Engineer: The target is a putative endonuclease from Bacteroidota: MFYVYILYSESLNVYYKGFTSNVEGRLESHLLGKSDFTSKAKDWKLVYTMDFETKRLALVEEKRLKKLNRASIEKIIAK

The starting nanobody, numbered sequentially, is: QVQLVESGGGLVQAGGSLRLACIASGRTSDIQEMAWFRQAPGKEREFVAAILWIIGATYYGESVKGRFTISRDNAKNTVYLQMNRLKPEDTAVYFCAASPVVLLDPDDPSSWNFWGQGTQVTVSS

Analyst: All structures here are modeled, so every effect on binding is a prediction, not a measurement.

Engineer: The first trial pairs the binder edits Ile55Ser in CDR2 and Pro100Asp in CDR3. What happens?

Analyst: The start has no reliable pose, so neither old residue has known partners. The pair is disfavored by the calculation, and the pose stays too uncertain to explain why.

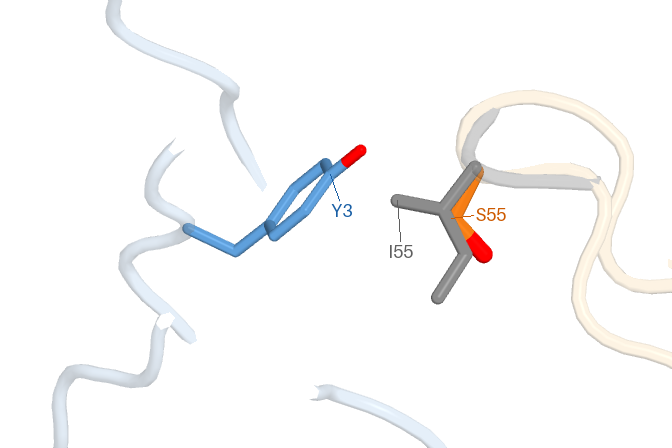
Ile55Ser near target Tyr3, with the old binder overlaid on the new pose, the old side chain gray, the new one orange and target residues blue. The close-ups each come from a single predicted structure, whose polar contacts are dashed; the description keeps to bonds found in a majority of the models.

Engineer: And Tyr59Phe in CDR2 with Pro106Tyr in CDR3, also without known partners?

Analyst: They are computed to be unfavorable together. No dependable pose emerges, and neither edit can be singled out.

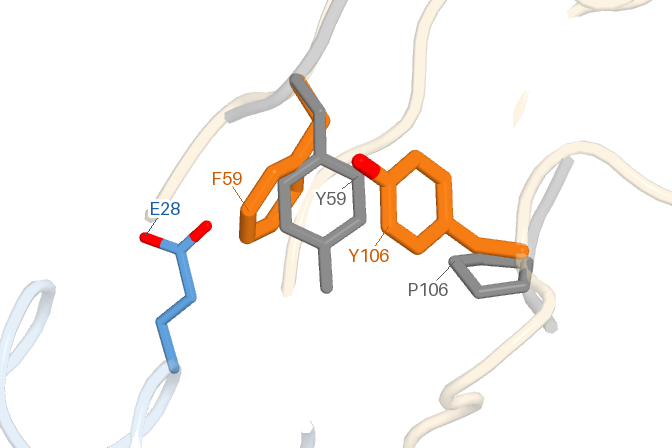
Tyr59Phe and Pro106Tyr with target Glu28, the old binder overlaid on the new pose.

Engineer: What about Ile55Leu, from the same start?

Analyst: It is predicted to be tolerated, without a gain. Leucine rearranges the branching of a hydrophobic side chain, and the binder's placement remains unresolved.

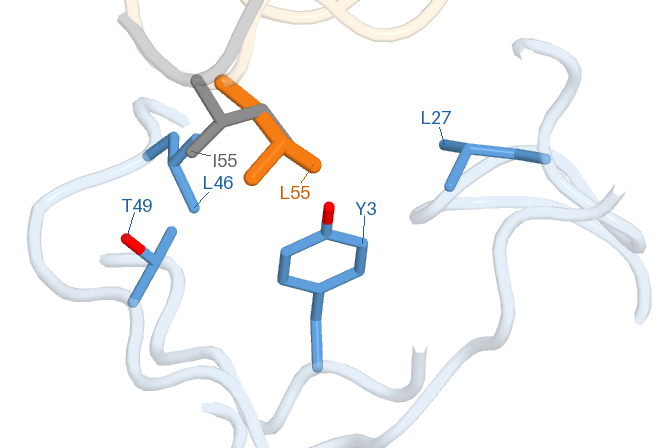
Ile55Leu with target Tyr3, Leu27, Leu46 and Thr49.

Engineer: Suppose Tyr59Phe is combined with Pro100Asp?

Analyst: The calculation is indifferent, so the parent sequence stays. A pose does appear, with Phe59 against target Leu27 and His30, and Asp100 grazing target Lys45.

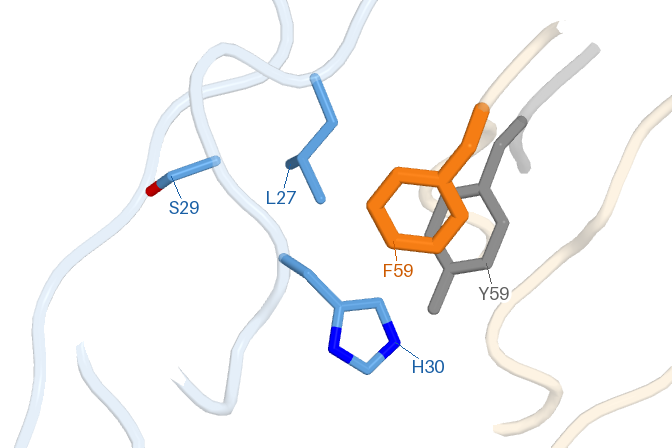
Tyr59Phe with target Leu27, Ser29 and His30.

Engineer: How does Ile55Met fare in the still unplaced parent sequence?

Analyst: It is predicted to strengthen binding and is carried forward. Met55 nestles against target Tyr3, Tyr5, Leu31 and Leu46. Its long, flexible side chain probably fits this hydrophobic patch in a way that branched isoleucine and leucine, or small polar serine, cannot.

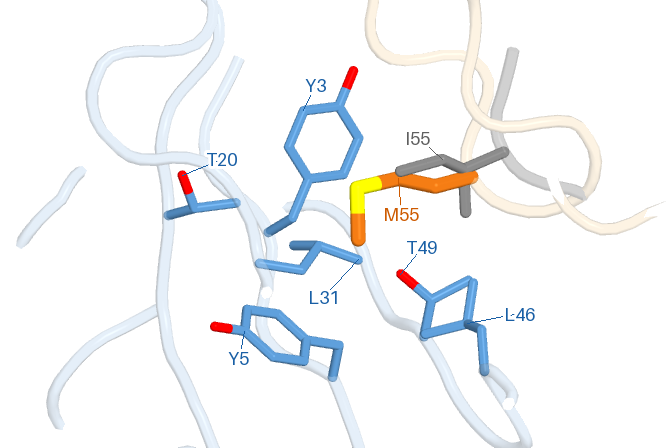
Ile55Met with target Tyr3, Tyr5, Thr20, Leu31, Leu46 and Thr49.

Engineer: Binder Val102 in CDR3 touches target Leu31, Leu32, Trp44 and Lys45, with a backbone hydrogen bond to Trp44. What does Val102Leu do?

Analyst: It is computed to be neutral and is not kept. Leu102 retains the backbone bond but packs only against target Leu32. The pose shifts, and binder Glu33 loses its hydrogen bond to target His30. New packing elsewhere, including binder Met55 on target Leu27, may compensate.

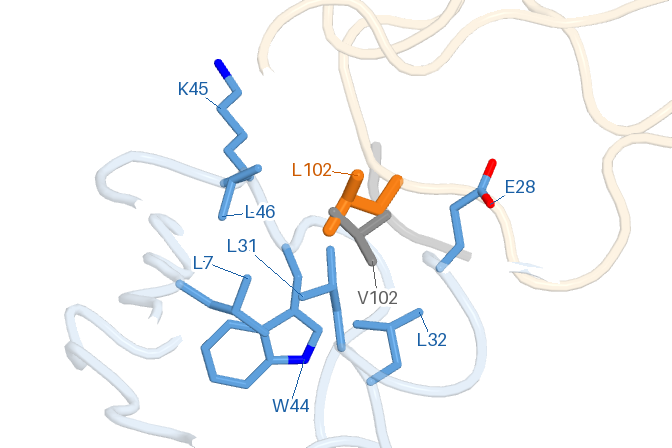
Val102Leu with target Leu31, Leu32, Trp44 and Lys45.

Engineer: What if Glu33Asp changes that CDR1 partner of target His30?

Analyst: The calculation strongly disfavors it, and no reliable pose remains. Aspartate keeps the charge but is one carbon shorter, so it may not reach the histidine.

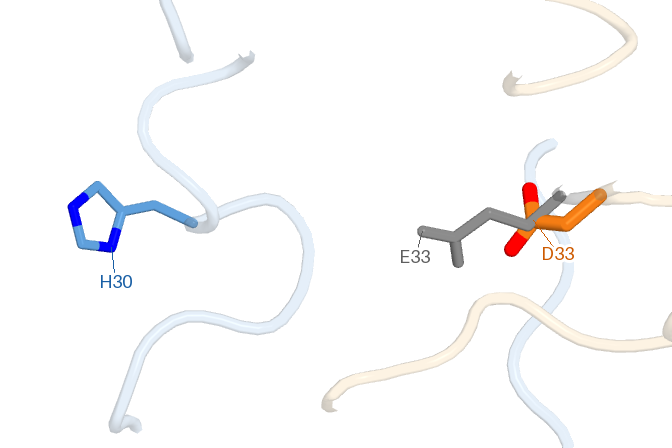
Glu33Asp with target His30.

Engineer: Next come Thr58His and Tyr59Phe in CDR2. Thr58 makes backbone hydrogen bonds with target Asn22 and Leu27, while Tyr59 rests on target Leu27 and His30 and hydrogen-bonds to the latter.

Analyst: The pair is favored by the calculation, and both join the parent sequence. His58 keeps only the Asn22 bond, and Phe59 packs against target Leu27, Ser29 and His30. In the framework, binder Phe47 gains contact with target Leu27, and binder Tyr60 bonds to the backbone of target Gly25. Losing the hydroxyl may let the ring settle differently, but the credit belongs to the pair.

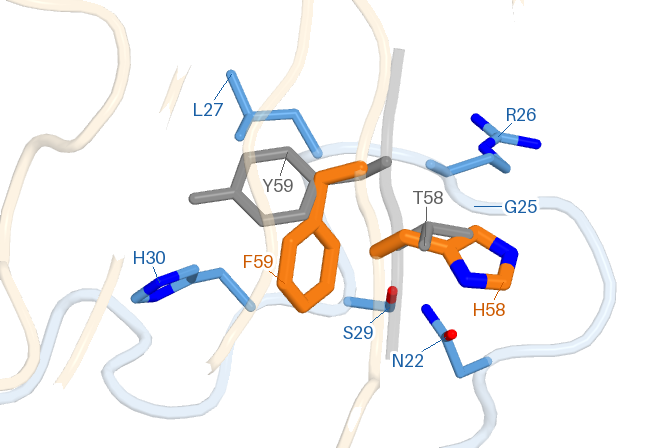
Thr58His and Tyr59Phe with target Asn22, Gly25, Leu27, Ser29 and His30.

Engineer: How about Phe59Lys with Val102Ile? Phe59 has those contacts, and Val102 now packs against target Leu31, Leu32 and Lys45.

Analyst: Together they are predicted to weaken binding. Lys59 touches only target Leu27, while Ile102 meets target Leu32 and Leu46. The pose moves, parting binder Glu33 from target His30. Either the lost ring or the added bulk could be responsible.

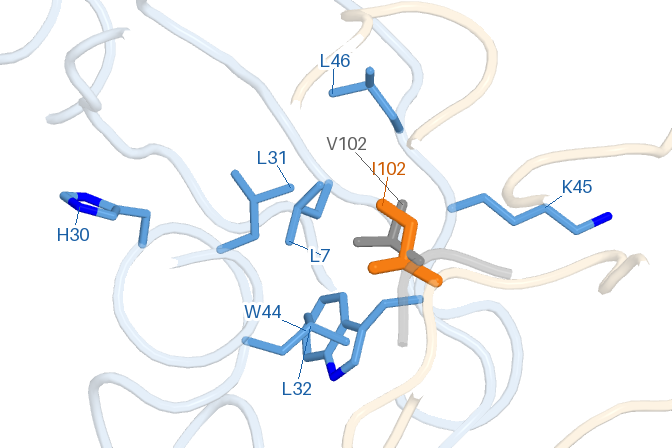
Val102Ile with target Leu31, Leu32, Trp44, Lys45 and Leu46.

Engineer: Binder Leu103 in CDR3 hydrogen-bonds to target His30 through its backbone. What comes of Leu103Phe?

Analyst: It is predicted to be severely damaging, leaving no dependable pose. Phenylalanine has the same backbone groups, so its broad ring may be preventing the loop from seating.

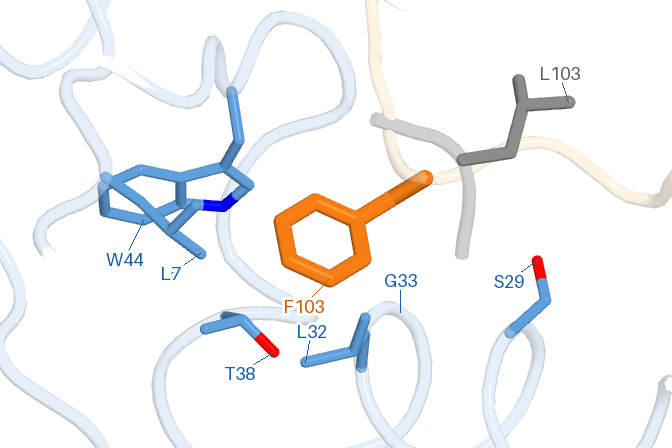
Leu103Phe with target Leu7, Leu32, Thr38 and Trp44.

Engineer: And Ala57Ile in CDR2, where alanine lies against target Tyr3 and Asn22?

Analyst: That is computed to be highly unfavorable, and the pose becomes uncertain. A spot that suits a methyl group probably lacks room for a branched side chain.

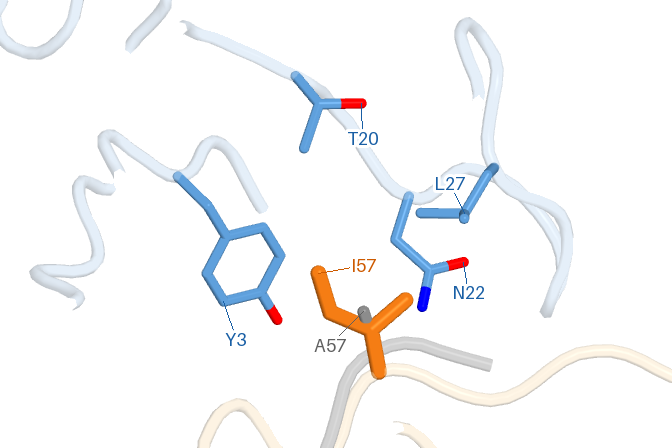
Ala57Ile with target Tyr3, Thr20, Asn22 and Leu27.

Engineer: Consider Ile54Trp in CDR2 with Pro106Thr. Ile54 contacts target Leu46, and Pro106 leans on target His30.

Analyst: The calculation disfavors the combination. Trp54 only brushes target Leu46 and Thr49, and Thr106 hardly reaches His30. Binder Glu33 also loses that histidine, and binder Phe47 leaves target Leu27. Proline's rigidity may help hold this arrangement, though this trial cannot separate the edits.

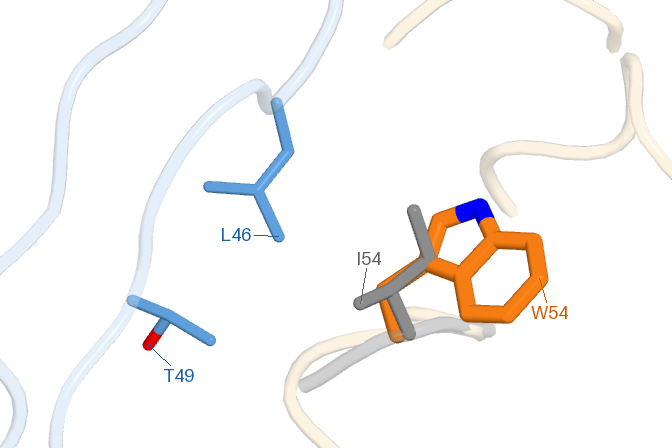
Ile54Trp with target Leu46 and Thr49.

Engineer: What does Val102Ile do alone, replacing the valine against target Leu31, Leu32 and Lys45?

Analyst: Weaker binding is predicted. Ile102 keeps the backbone bond to target Trp44 but packs on target Glu28, Leu32 and Leu46. The shifted pose takes binder Glu33 from target His30 toward the like-charged Glu28. Both larger residues tried here move the binder, suggesting that valine fits best, although leucine is tolerated in the earlier parent sequence.

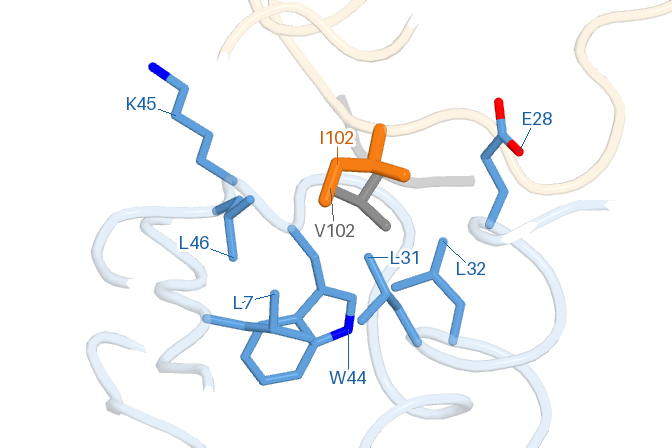
Val102Ile with target Glu28, Leu32, Trp44 and Leu46.

Engineer: And Glu33Asp in the current parent sequence, where glutamate both packs against and hydrogen-bonds to target His30?

Analyst: Again it is predicted to weaken binding greatly, with no trustworthy pose. The repeat suggests that reach matters as well as charge.

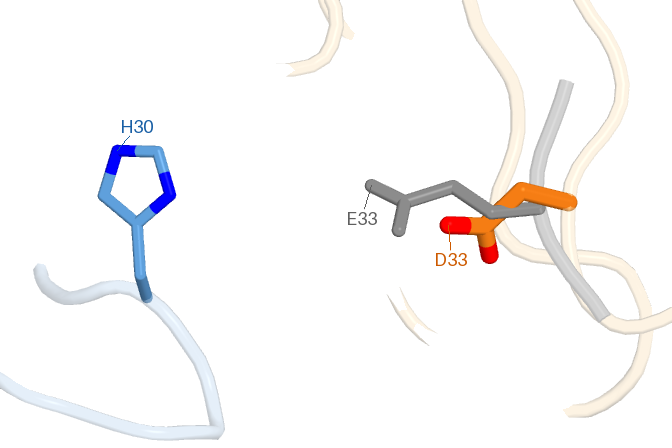
Glu33Asp with target His30.

Engineer: What about Ile54Trp alone, replacing the isoleucine on target Leu46?

Analyst: It is predicted to be advantageous and enters the parent sequence. Trp54 merely skims target Leu46 and Thr49, and binder Val101 loses contact with target Lys45, so the contacts do not explain the gain. The result does point to Pro106Thr as the liability in the earlier pair.

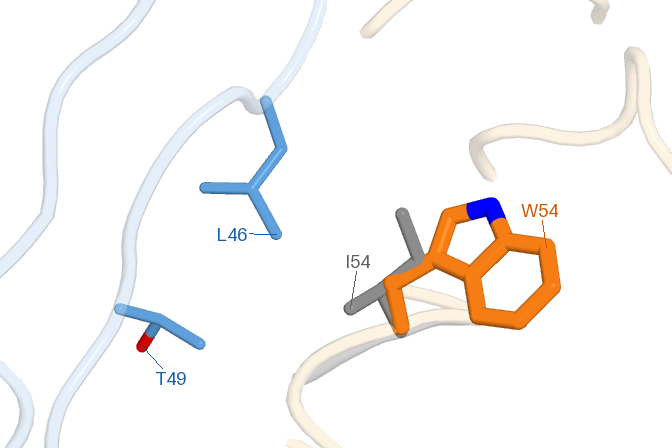
Ile54Trp with target Leu46 and Thr49.

Engineer: With Trp54 present, how does Leu103Phe affect the position whose backbone bonds to target His30?

Analyst: It is strongly disfavored by the calculation, and once more no reliable pose is found. The ring seems a poor fit in either background.

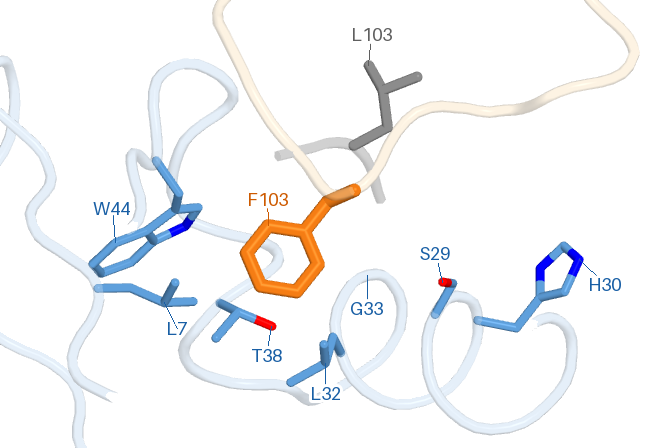
Leu103Phe with target His30, Leu32, Thr38 and Trp44.

Engineer: Take Leu103Met with Leu104Thr. Leu103 has that backbone bond, and Leu104 packs against target Leu32, Thr38 and Ser39.

Analyst: The pair is computed to be very unfavorable. Met103 loses the bond and only grazes target His30 and Leu32, while Thr104 keeps just Leu32. Binder Tyr60 also loses its bond to target Gly25. Threonine is probably too short to reach the target's helical Thr38 and Ser39, but either edit may contribute.

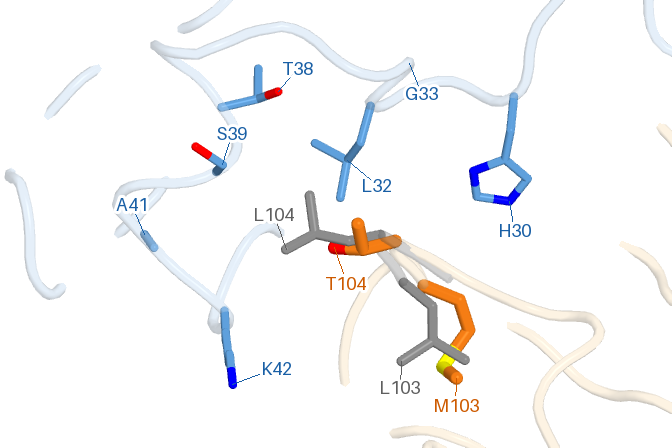
Leu103Met and Leu104Thr with target His30, Leu32, Thr38 and Ser39.

Engineer: Which design comes out best overall?

Analyst: It carries Ile54Trp, Ile55Met, Thr58His and Tyr59Phe, and is predicted to bind far more strongly than the start, with moderate confidence in its interface.

Its sequence is: QVQLVESGGGLVQAGGSLRLACIASGRTSDIQEMAWFRQAPGKEREFVAAILWWMGAHFYGESVKGRFTISRDNAKNTVYLQMNRLKPEDTAVYFCAASPVVLLDPDDPSSWNFWGQGTQVTVSS

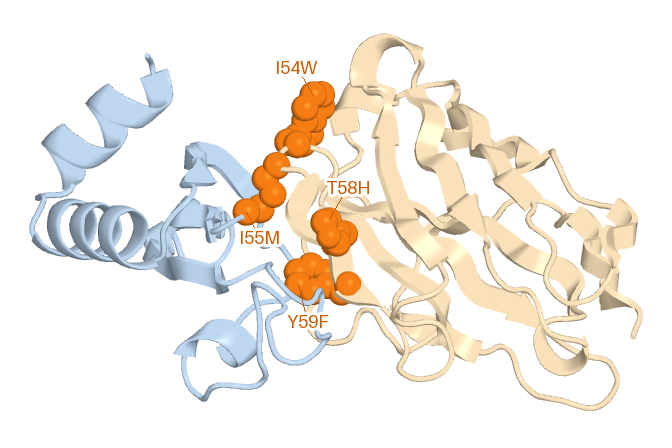
The final complex, with the target pale blue, the binder pale orange and side chains that differ from the start as orange spheres.

Engineer: So what does this target want from a binder?

Analyst: The predictions favor hydrophobic side chains of well-matched shape. In CDR2, that means flexible Met55 on the target's Tyr3, Tyr5, Leu31 and Leu46 patch, small Ala57 beside target Tyr3, and Phe59 over target Leu27 and His30, paired with His58 at target Asn22. Trp54 is favored too, for unclear reasons.

Target His30 looks central, engaged by the long acidic binder Glu33, the Leu103 backbone and Pro106. Elsewhere in CDR3, the models favor compact Val102, with its backbone bond to target Trp44, and Leu104 spanning target Leu32, Thr38 and Ser39. Binder Asp105 forms a salt bridge with target Lys34, though no trial tests it.

The calculations argue against shortening binder Glu33, enlarging Ala57, or putting isoleucine at 102 or phenylalanine at 103. They probably also disfavor replacing Pro106.